# Reading a minibinder interface against a PrcB C-terminal domain protein

The starting design is a helical minibinder of 67 residues, and its target is a PrcB C-terminal domain-containing protein from Gammaproteobacteria.

Target sequence: MLGKSSGAFIRAAASLCLLLSAAGCGLMKTVPEPEDVRISEVRRSIHCGTEQRHAALSYFPTPEDWLGWQADRGLQIVSADKLPDGPLLLLEMGQRRTGGYFIEPKPDATIDRDRVMWLAGEWTRPGKDRMVTQMLTSPCVLLSIPPRDYRGFRIIDQNEELRSSLDLS

Starting binder: QQLQQFAEMIKALFAGNVNPFLRTRIKKKFRKLKEHGGSMSKEELEKEEKQLEALMRTAREEQEAQQ

Predicted structure:
């Protein structure tokens, strides 16, 4: 067997495990399996109303929760008629001294067995020779995420560094 | 070289619970170092090693938080 690694055997074993899960025999699996999901950007802004410099995550189970949060900060980042149904997640970079900063989230995320969503994104800064607006900014990105019973969120950057964690009770 | 040290640390880390997001990324980074590390510049090697260390640190912190 000795170094023989047949893709057919691997695929067959994976197919059998998948068939057991997909057969709807939930009686055999009471613990949620990890899953890969798609996420989408709803809106971004460079004026998200924070003076804090660290990154932050905020979770909104409904669009109404977002609208309340946005209003409490005195913001009009996105109007009610432009919001998708379902939950939203806000990624905040924190305050910066100039323009030219933004977050580019990856469109794929993973929900682990503990119901924590893991996201990846790129923290972009202005290029060395690029002219930028000399004004305070606070970049953020509002995401549409699938409805799940989340326990938390994590985001890492392009350097594999953890930028923010949010735990829900 | 530091590759053997990483292998030992990853083996110890994976003896505990590591979620699939981190496990996949750690495996991918380590494989890149093992297969291509000899052809990397000094700067590239240091960057890849720091990124692997960051992932392992996150995984350890998540394990400790679950206790």
């Amino acid at each position: 067997m000795l170094g023989k690694s047949s893709g057919a055997f691997i695929r067959a074993a994976a197919s059998l495990c998948l068939l057991l899960s997909a057969a709807g025999c939930g009686l055999m699996k009471t613990v949620p399996e990890p899953e890969d999901v798609r996420i989408s950007e709803v809106r971004r802004s460079i004026h998200c109303g924070t003076e804090q410099r660290h990154a932050a995550l905020s979770y909104f189970p409904t669009p109404e929760d977002w609208l309340g949060w946005q209003a409490d900060r005195g913001l009009q980042i996105v109007s009610a008629d432009k919001l998708p149904d379902g939950p939203l997640l806000l990624l905040e970079m924190g305050q910066r001294r100039t323009g030219g900063y933004f977050i580019e989230p990856k469109p794929d995320a993973t929900i682990d067995r503990d119901r924590v969503m893991w996201l990846a994104g790129e923290w972009t800064r202005p290029g060395k020779d690029r002219m930028v607006t000399q004004m305070l900014t606070s970049p953020c990105v509002l995401l549409s995420i699938p409805p799940r019973d989340y326990r938390g969120f994590r985001i890492i950057d392009q350097n594999e560094e953890l930028r923010s964690s949010l735990d829900l009770s | 070289q530091q590759l053997q040290q990483f292998a030992e640390m990853i083996k110890a880390l994976f003896a505990g619970n590591v979620n699939p997001f981190l496990r996949t990324r750690i495996k991918k980074k380590f494989r890149k170092l093992k297969e291509h590390g000899g052809s990397m510049s000094k700067e590239e090697l240091e960057k890849e090693e720091k990124q692997l260390e960051a992932l392992m640190r996150t995984a350890r912190e998540e394990q400790e938080a679950q206790q």

The binder's second and third helices lie against target strands carrying Thr110, Trp118 and Ile156, and against an acidic loop containing Glu160 and Glu161. Every structure and outcome here is a prediction, with no measured affinity behind it. Each trial makes one replacement in the parent, the best design so far.

## Trial 1: F21M

Binder Phe21, on helix 2, rests against the target's Thr110, Trp118 and Ile156. Can methionine do the same job?

The replacement is expected to reduce affinity sharply. The variant cannot be placed reliably on the target, perhaps because a flexible chain is a poor substitute for a broad ring.

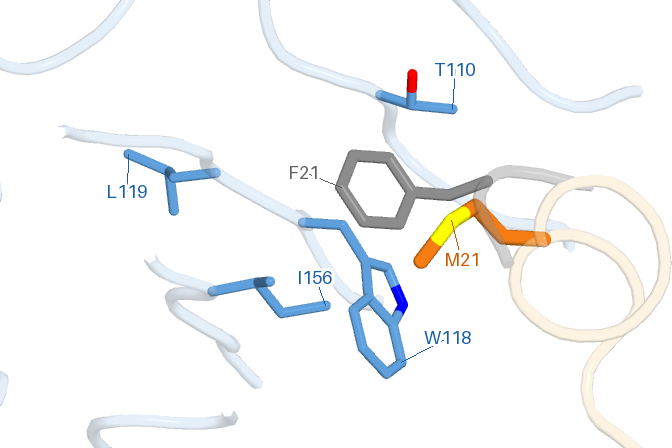
F21M near target Thr110, Trp118 and Ile156, with the old side chain gray, the new one orange and target residues blue. In every panel, a dashed line is a polar contact in that particular model; the description keeps to bonds found in a majority of the models.

## Trial 2: R25Q

One turn along, binder Arg25 lies against the target's Ile156 and forms a salt bridge with Glu160. What happens with neutral glutamine?

Affinity is expected to fall steeply, and no dependable binding arrangement emerges. Glutamine can donate hydrogen bonds, but probably lacks the reach and charge needed here.

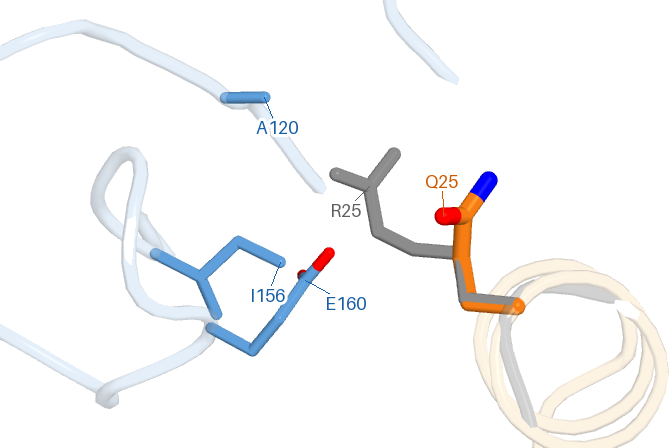
R25Q laid onto the parent's pose, beside target Ile156 and Glu160.

## Trial 3: E62M

On helix 3, binder Glu62 touches the target's Trp118 and pairs with Arg154. How does a hydrophobic side chain fare?

A large reduction in affinity is expected. Met62 still touches Trp118, but the salt bridge goes, as does binder Thr58's contact with Trp118. New hydrogen bonds from binder Asn19 and Gln51 apparently cannot make up for the lost charge pair.

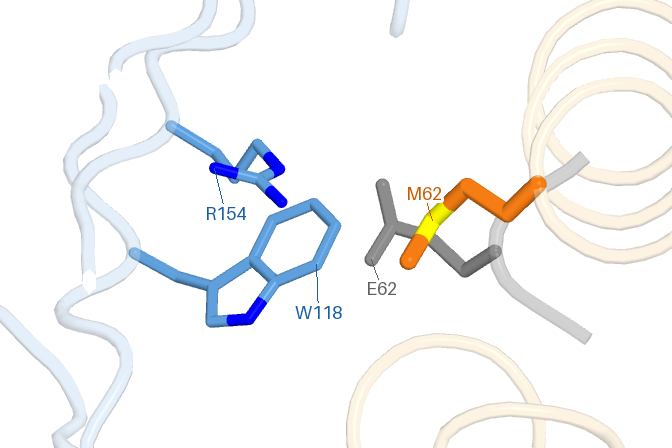
E62M with target Trp118 and Arg154.

## Trial 4: L55A

Binder Leu55, also on helix 3, sits against the target's Glu160. Is alanine enough?

Trimming it is expected to reduce affinity. Ala55 still reaches Glu160 and new hydrogen bonds appear nearby, but binder Gln51 loses its packing with Glu160, and Thr58 with Trp118. Leucine's bulk may keep these neighbors seated.

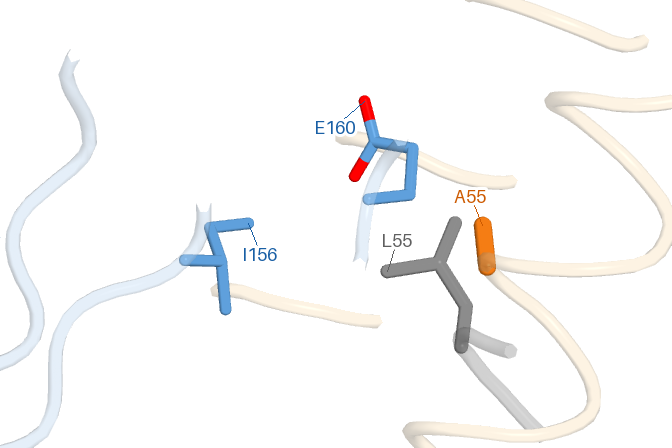
L55A near target Ile156 and Glu160.

## Trial 5: Q51T

Binder Gln51 hydrogen-bonds to the target's Asn159 and nestles against both it and Glu160. Can another polar residue, threonine, stand in?

This is expected to reduce affinity greatly, and the complex becomes uncertain. Threonine may be too short to reach the loop, and its branched shape is less suited to a helix.

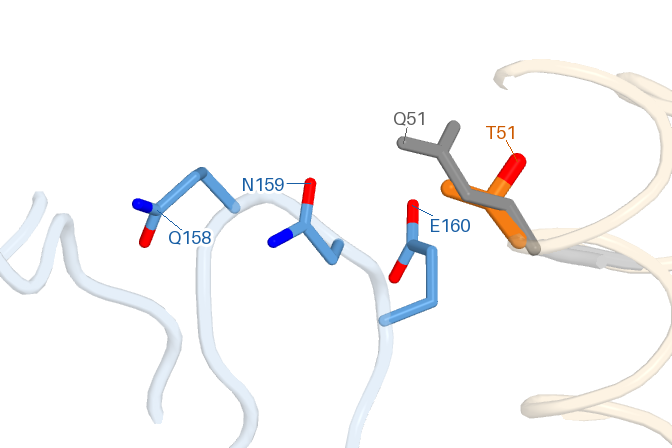
Q51T beside target Gln158, Asn159 and Glu160.

## Trial 6: R25M

Binder Arg25 meets the target's Ile156 as well as its charged Glu160. What does a long nonpolar side chain do here?

A steep drop in affinity is expected, with no trustworthy placement on the target. Methionine resembles arginine's hydrocarbon stem but cannot form a salt bridge, suggesting that the stem alone is insufficient.

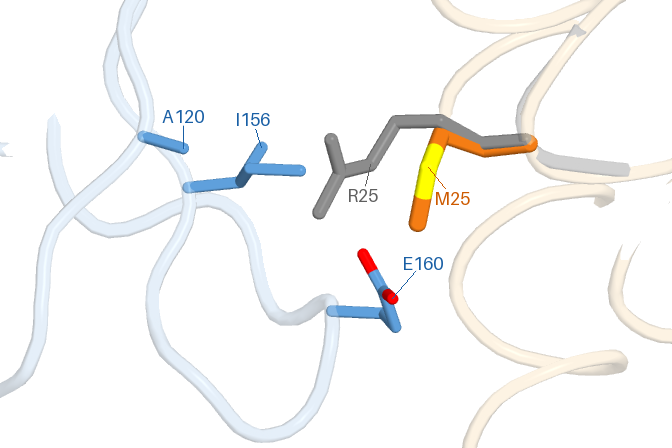
R25M superimposed on the parent's pose, near target Ile156 and Glu160.

## Trial 7: R25N

Can compact, polar asparagine replace binder Arg25 beside the target's Ile156 and Glu160?

It too is expected to reduce affinity sharply, leaving the binding mode unresolved. Glutamine, methionine and asparagine are all shorter than arginine and uncharged, so reach, charge or both may matter.

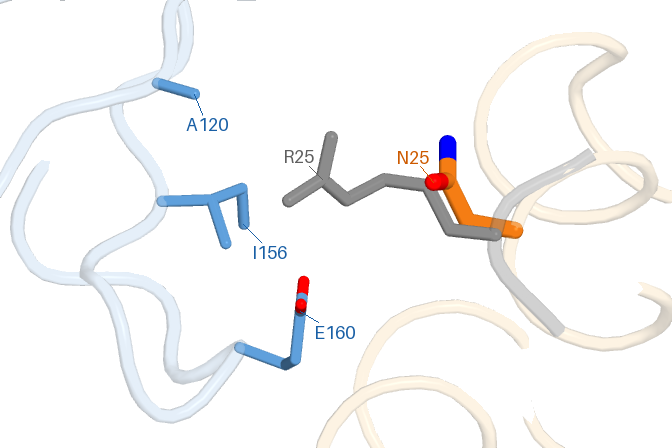
R25N with target Ile156 and Glu160.

## Trial 8: F21H

Binder Phe21 presents its ring to the target's Thr110, Trp118 and Ile156. Will histidine's ring serve?

Affinity is expected to drop substantially, and the model finds no convincing fit. A smaller, more polar ring is probably a poor match for this largely hydrophobic patch.

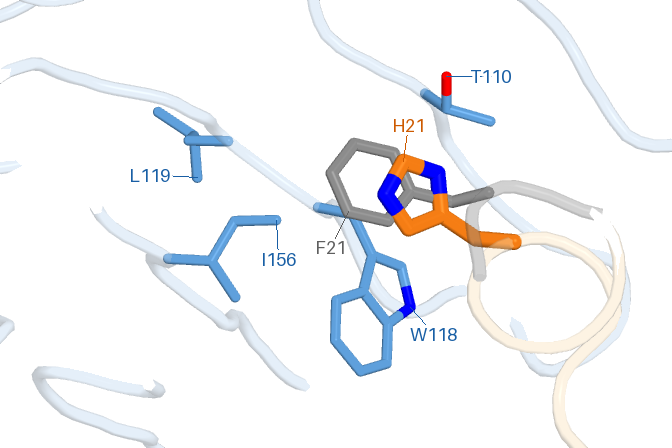
F21H among target Thr110, Trp118, Leu119 and Ile156.

## Trial 9: F21L

How does hydrophobic leucine compare with binder Phe21 against the same three target residues?

The expected reduction in affinity is again large, and the binder's position is uncertain. Hydrophobicity alone seems inadequate without phenylalanine's size and flat face.

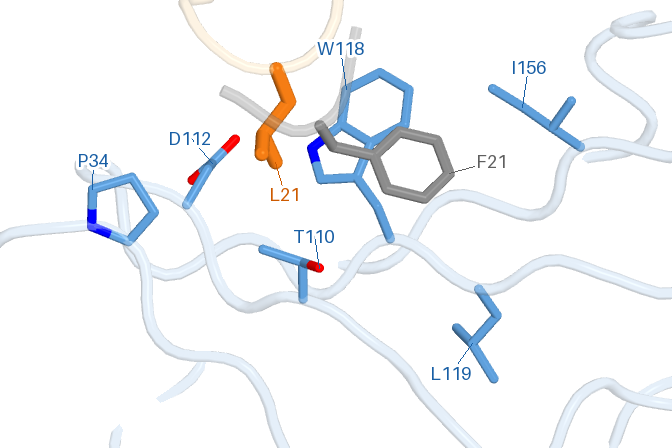
F21L with target residues including Thr110, Trp118 and Ile156.

## Trial 10: Q66R

Near the end of helix 3, binder Gln66 hydrogen-bonds to the target's Asp114. What does arginine make of this spot?

The replacement is expected to enhance affinity. Arg66 forms salt bridges with both Asp112 and Asp114 and brushes Val116. These attractions likely outweigh its closeness to the target's positive Arg154. The Q66R design becomes the parent.

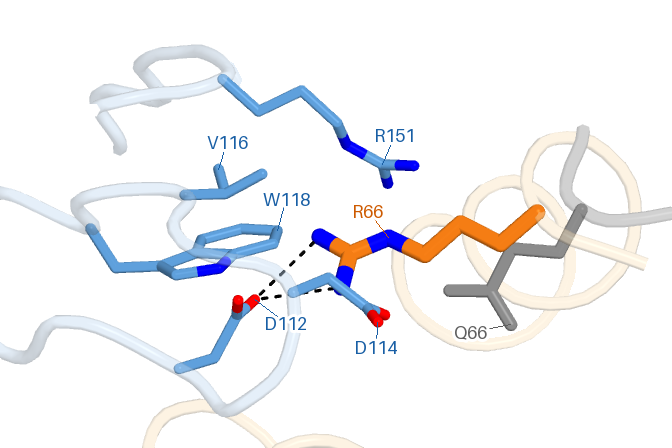
Q66R with target residues including Asp112, Asp114 and Val116.

## Trial 11: F21M

In the new parent, binder Phe21 still spans the target's Thr110, Trp118 and Ile156. How does methionine fare with Arg66 present?

Once more, it is expected to reduce affinity sharply. This time the contacts can be read: Met21 keeps Thr110 and Trp118 but misses Ile156. Binder Asn19 also loses its packing with target Asp112 and Trp118, and Pro20 leaves target Pro34. The ring may therefore position this whole end of helix 2.

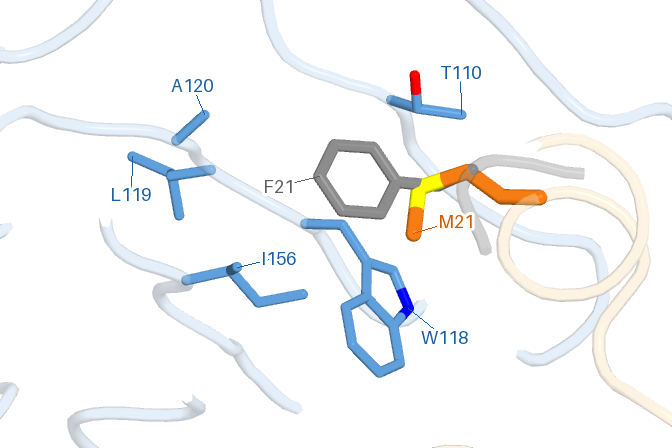
F21M in the Q66R parent, near target Thr110, Trp118 and Ile156.

## Trial 12: T24R

Binder Thr24, on helix 2, has no lasting contact with the target. What happens when it becomes arginine?

A large loss of affinity is expected, and the variant has no reliable docking position. The parent's contacts do not explain why.

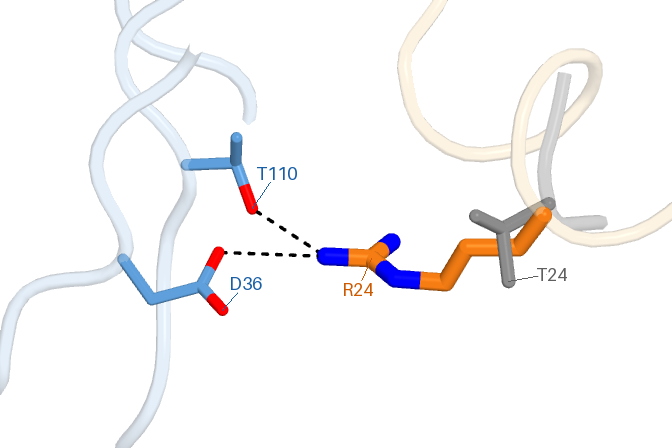
T24R with target Asp36 and Thr110.

## Trial 13: L55A

Binder Leu55 still adjoins the target's Glu160. Does alanine behave differently alongside Arg66?

Affinity is again expected to decline. Ala55 keeps its contact, and binder Lys29 gains a salt bridge to Glu160, but Gln51 and Thr58 lose the same packing as before. The repeat supports the idea that leucine steadies its surroundings.

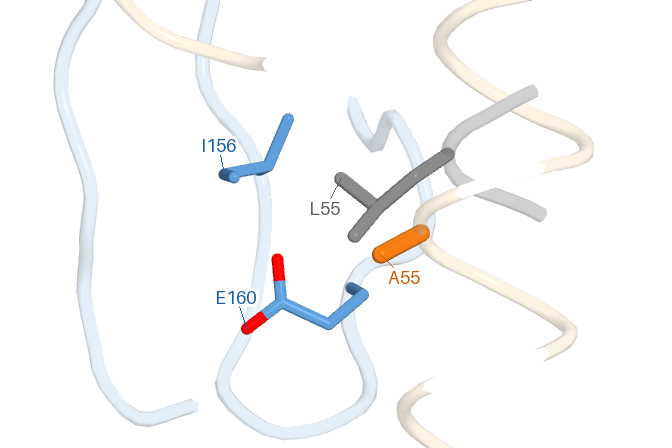
L55A in the Q66R parent, beside target Ile156 and Glu160.

## Trial 14: L22E

Binder Leu22, on helix 2, leans on the target's Trp118. Can glutamate take its place?

This replacement is expected to reduce affinity greatly, and no credible complex is found. Covering a charged group with tryptophan's nonpolar face would plausibly cost hydration while offering little in return.

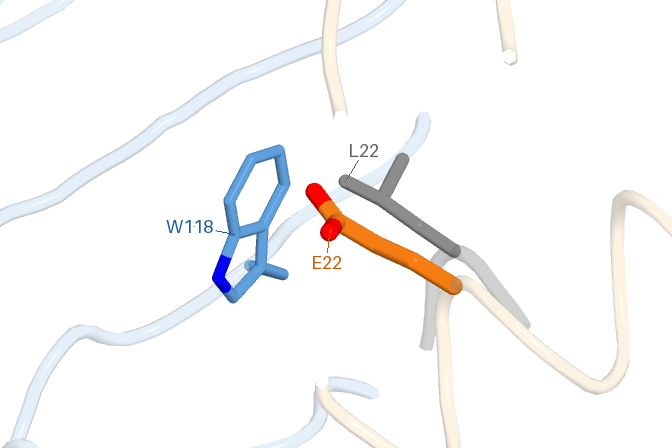
L22E overlaid on the parent's pose, next to target Trp118.

## Trial 15: F21R

Arginine is large and has a flat tip. Can it cover the target's Thr110, Trp118 and Ile156 as binder Phe21 does?

Affinity is expected to fall a long way. Arg21 retains only Trp118, while binder Pro20 slips off target Pro34 and Arg25 off Ile156. Together, the replacements here suggest that the site needs a group that is broad, rigid and nonpolar.

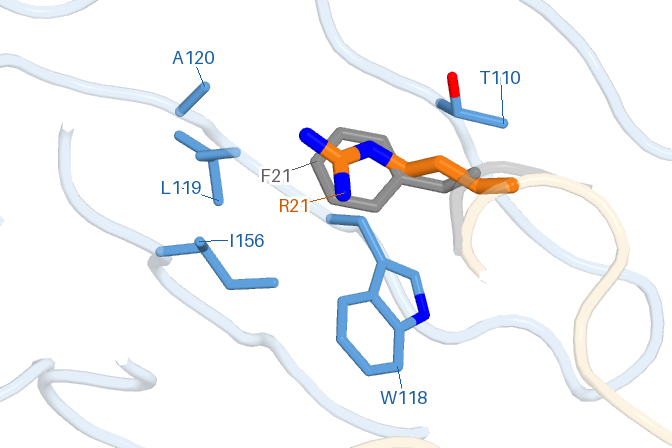
F21R among target Thr110, Trp118, Leu119, Ala120 and Ile156.

## Trial 16: T58L

Binder Thr58, on helix 3, touches the target's Trp118 in this parent. What does the larger leucine bring?

It is expected to reduce affinity. Leu58 reaches both Trp118 and Leu162, but binder Glu62 loses its salt bridge to Arg154, and Arg66 its packing with Asp114. The extra bulk may nudge the helix away from its partners.

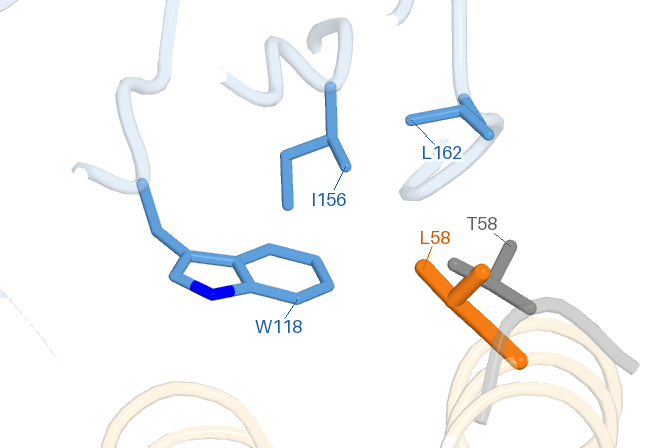
T58L with target Trp118, Ile156 and Leu162.

## Trial 17: I26M

Binder Ile26, on helix 2, makes no persistent target contact. Does changing it to methionine matter?

The change is expected to enhance affinity. Met26 makes no lasting contact either, so the interface offers no direct explanation. Methionine might favor the helix or fit better within the binder. The replacement is kept.

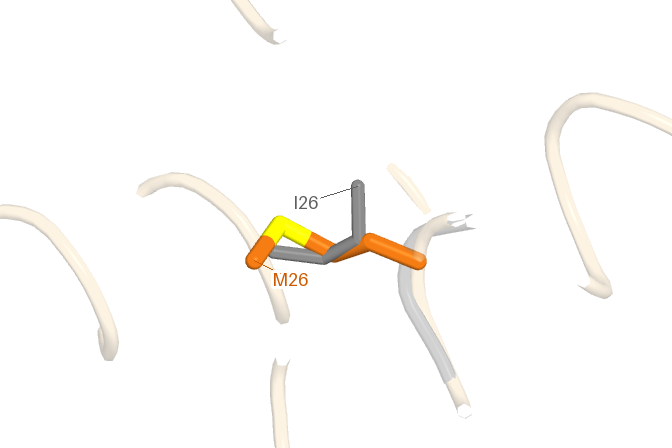
I26M, with no target residue close enough to draw.

## The final design

The best design carries Q66R and I26M. It is expected to bind far more strongly than the starting design, and its interface is modelled with confidence.

Final binder: QQLQQFAEMIKALFAGNVNPFLRTRMKKKFRKLKEHGGSMSKEELEKEEKQLEALMRTAREEQEARQ

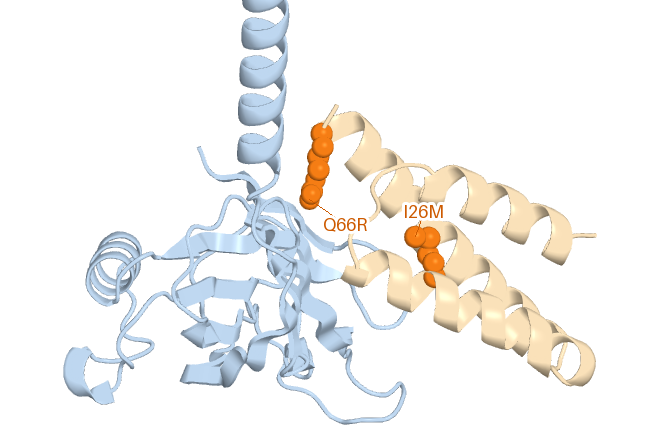
The final complex, with the target pale blue, the binder pale orange and the side chains that differ from the start as orange spheres.

## What this target wants

The predictions favor a hydrophobic center edged by matched charges. Binder Phe21 covers the target's Thr110, Trp118, Leu119 and Ile156, with Leu22 adding nonpolar contact to Trp118. Along the target's acidic loop, they favor long, positive Arg25 for Glu160, a far-reaching polar Gln51 for Asn159, and leucine's bulk at binder position 55.

Further along helix 3, the preferred pattern is compact Thr58, negative Glu62 opposite the target's Arg154, and positive Arg66 opposite its Asp112 and Asp114. Methionine is favored over isoleucine at binder position 26, for reasons that remain unclear.

The predictions argue against smaller or more polar substitutes for Phe21, a charge at binder position 21 or 22, and neutralizing Arg25 or Glu62. They also disfavor shortening Gln51 or Leu55, leucine at position 58 and arginine at position 24. An added contact appears to be worth little if it unsettles the existing ones.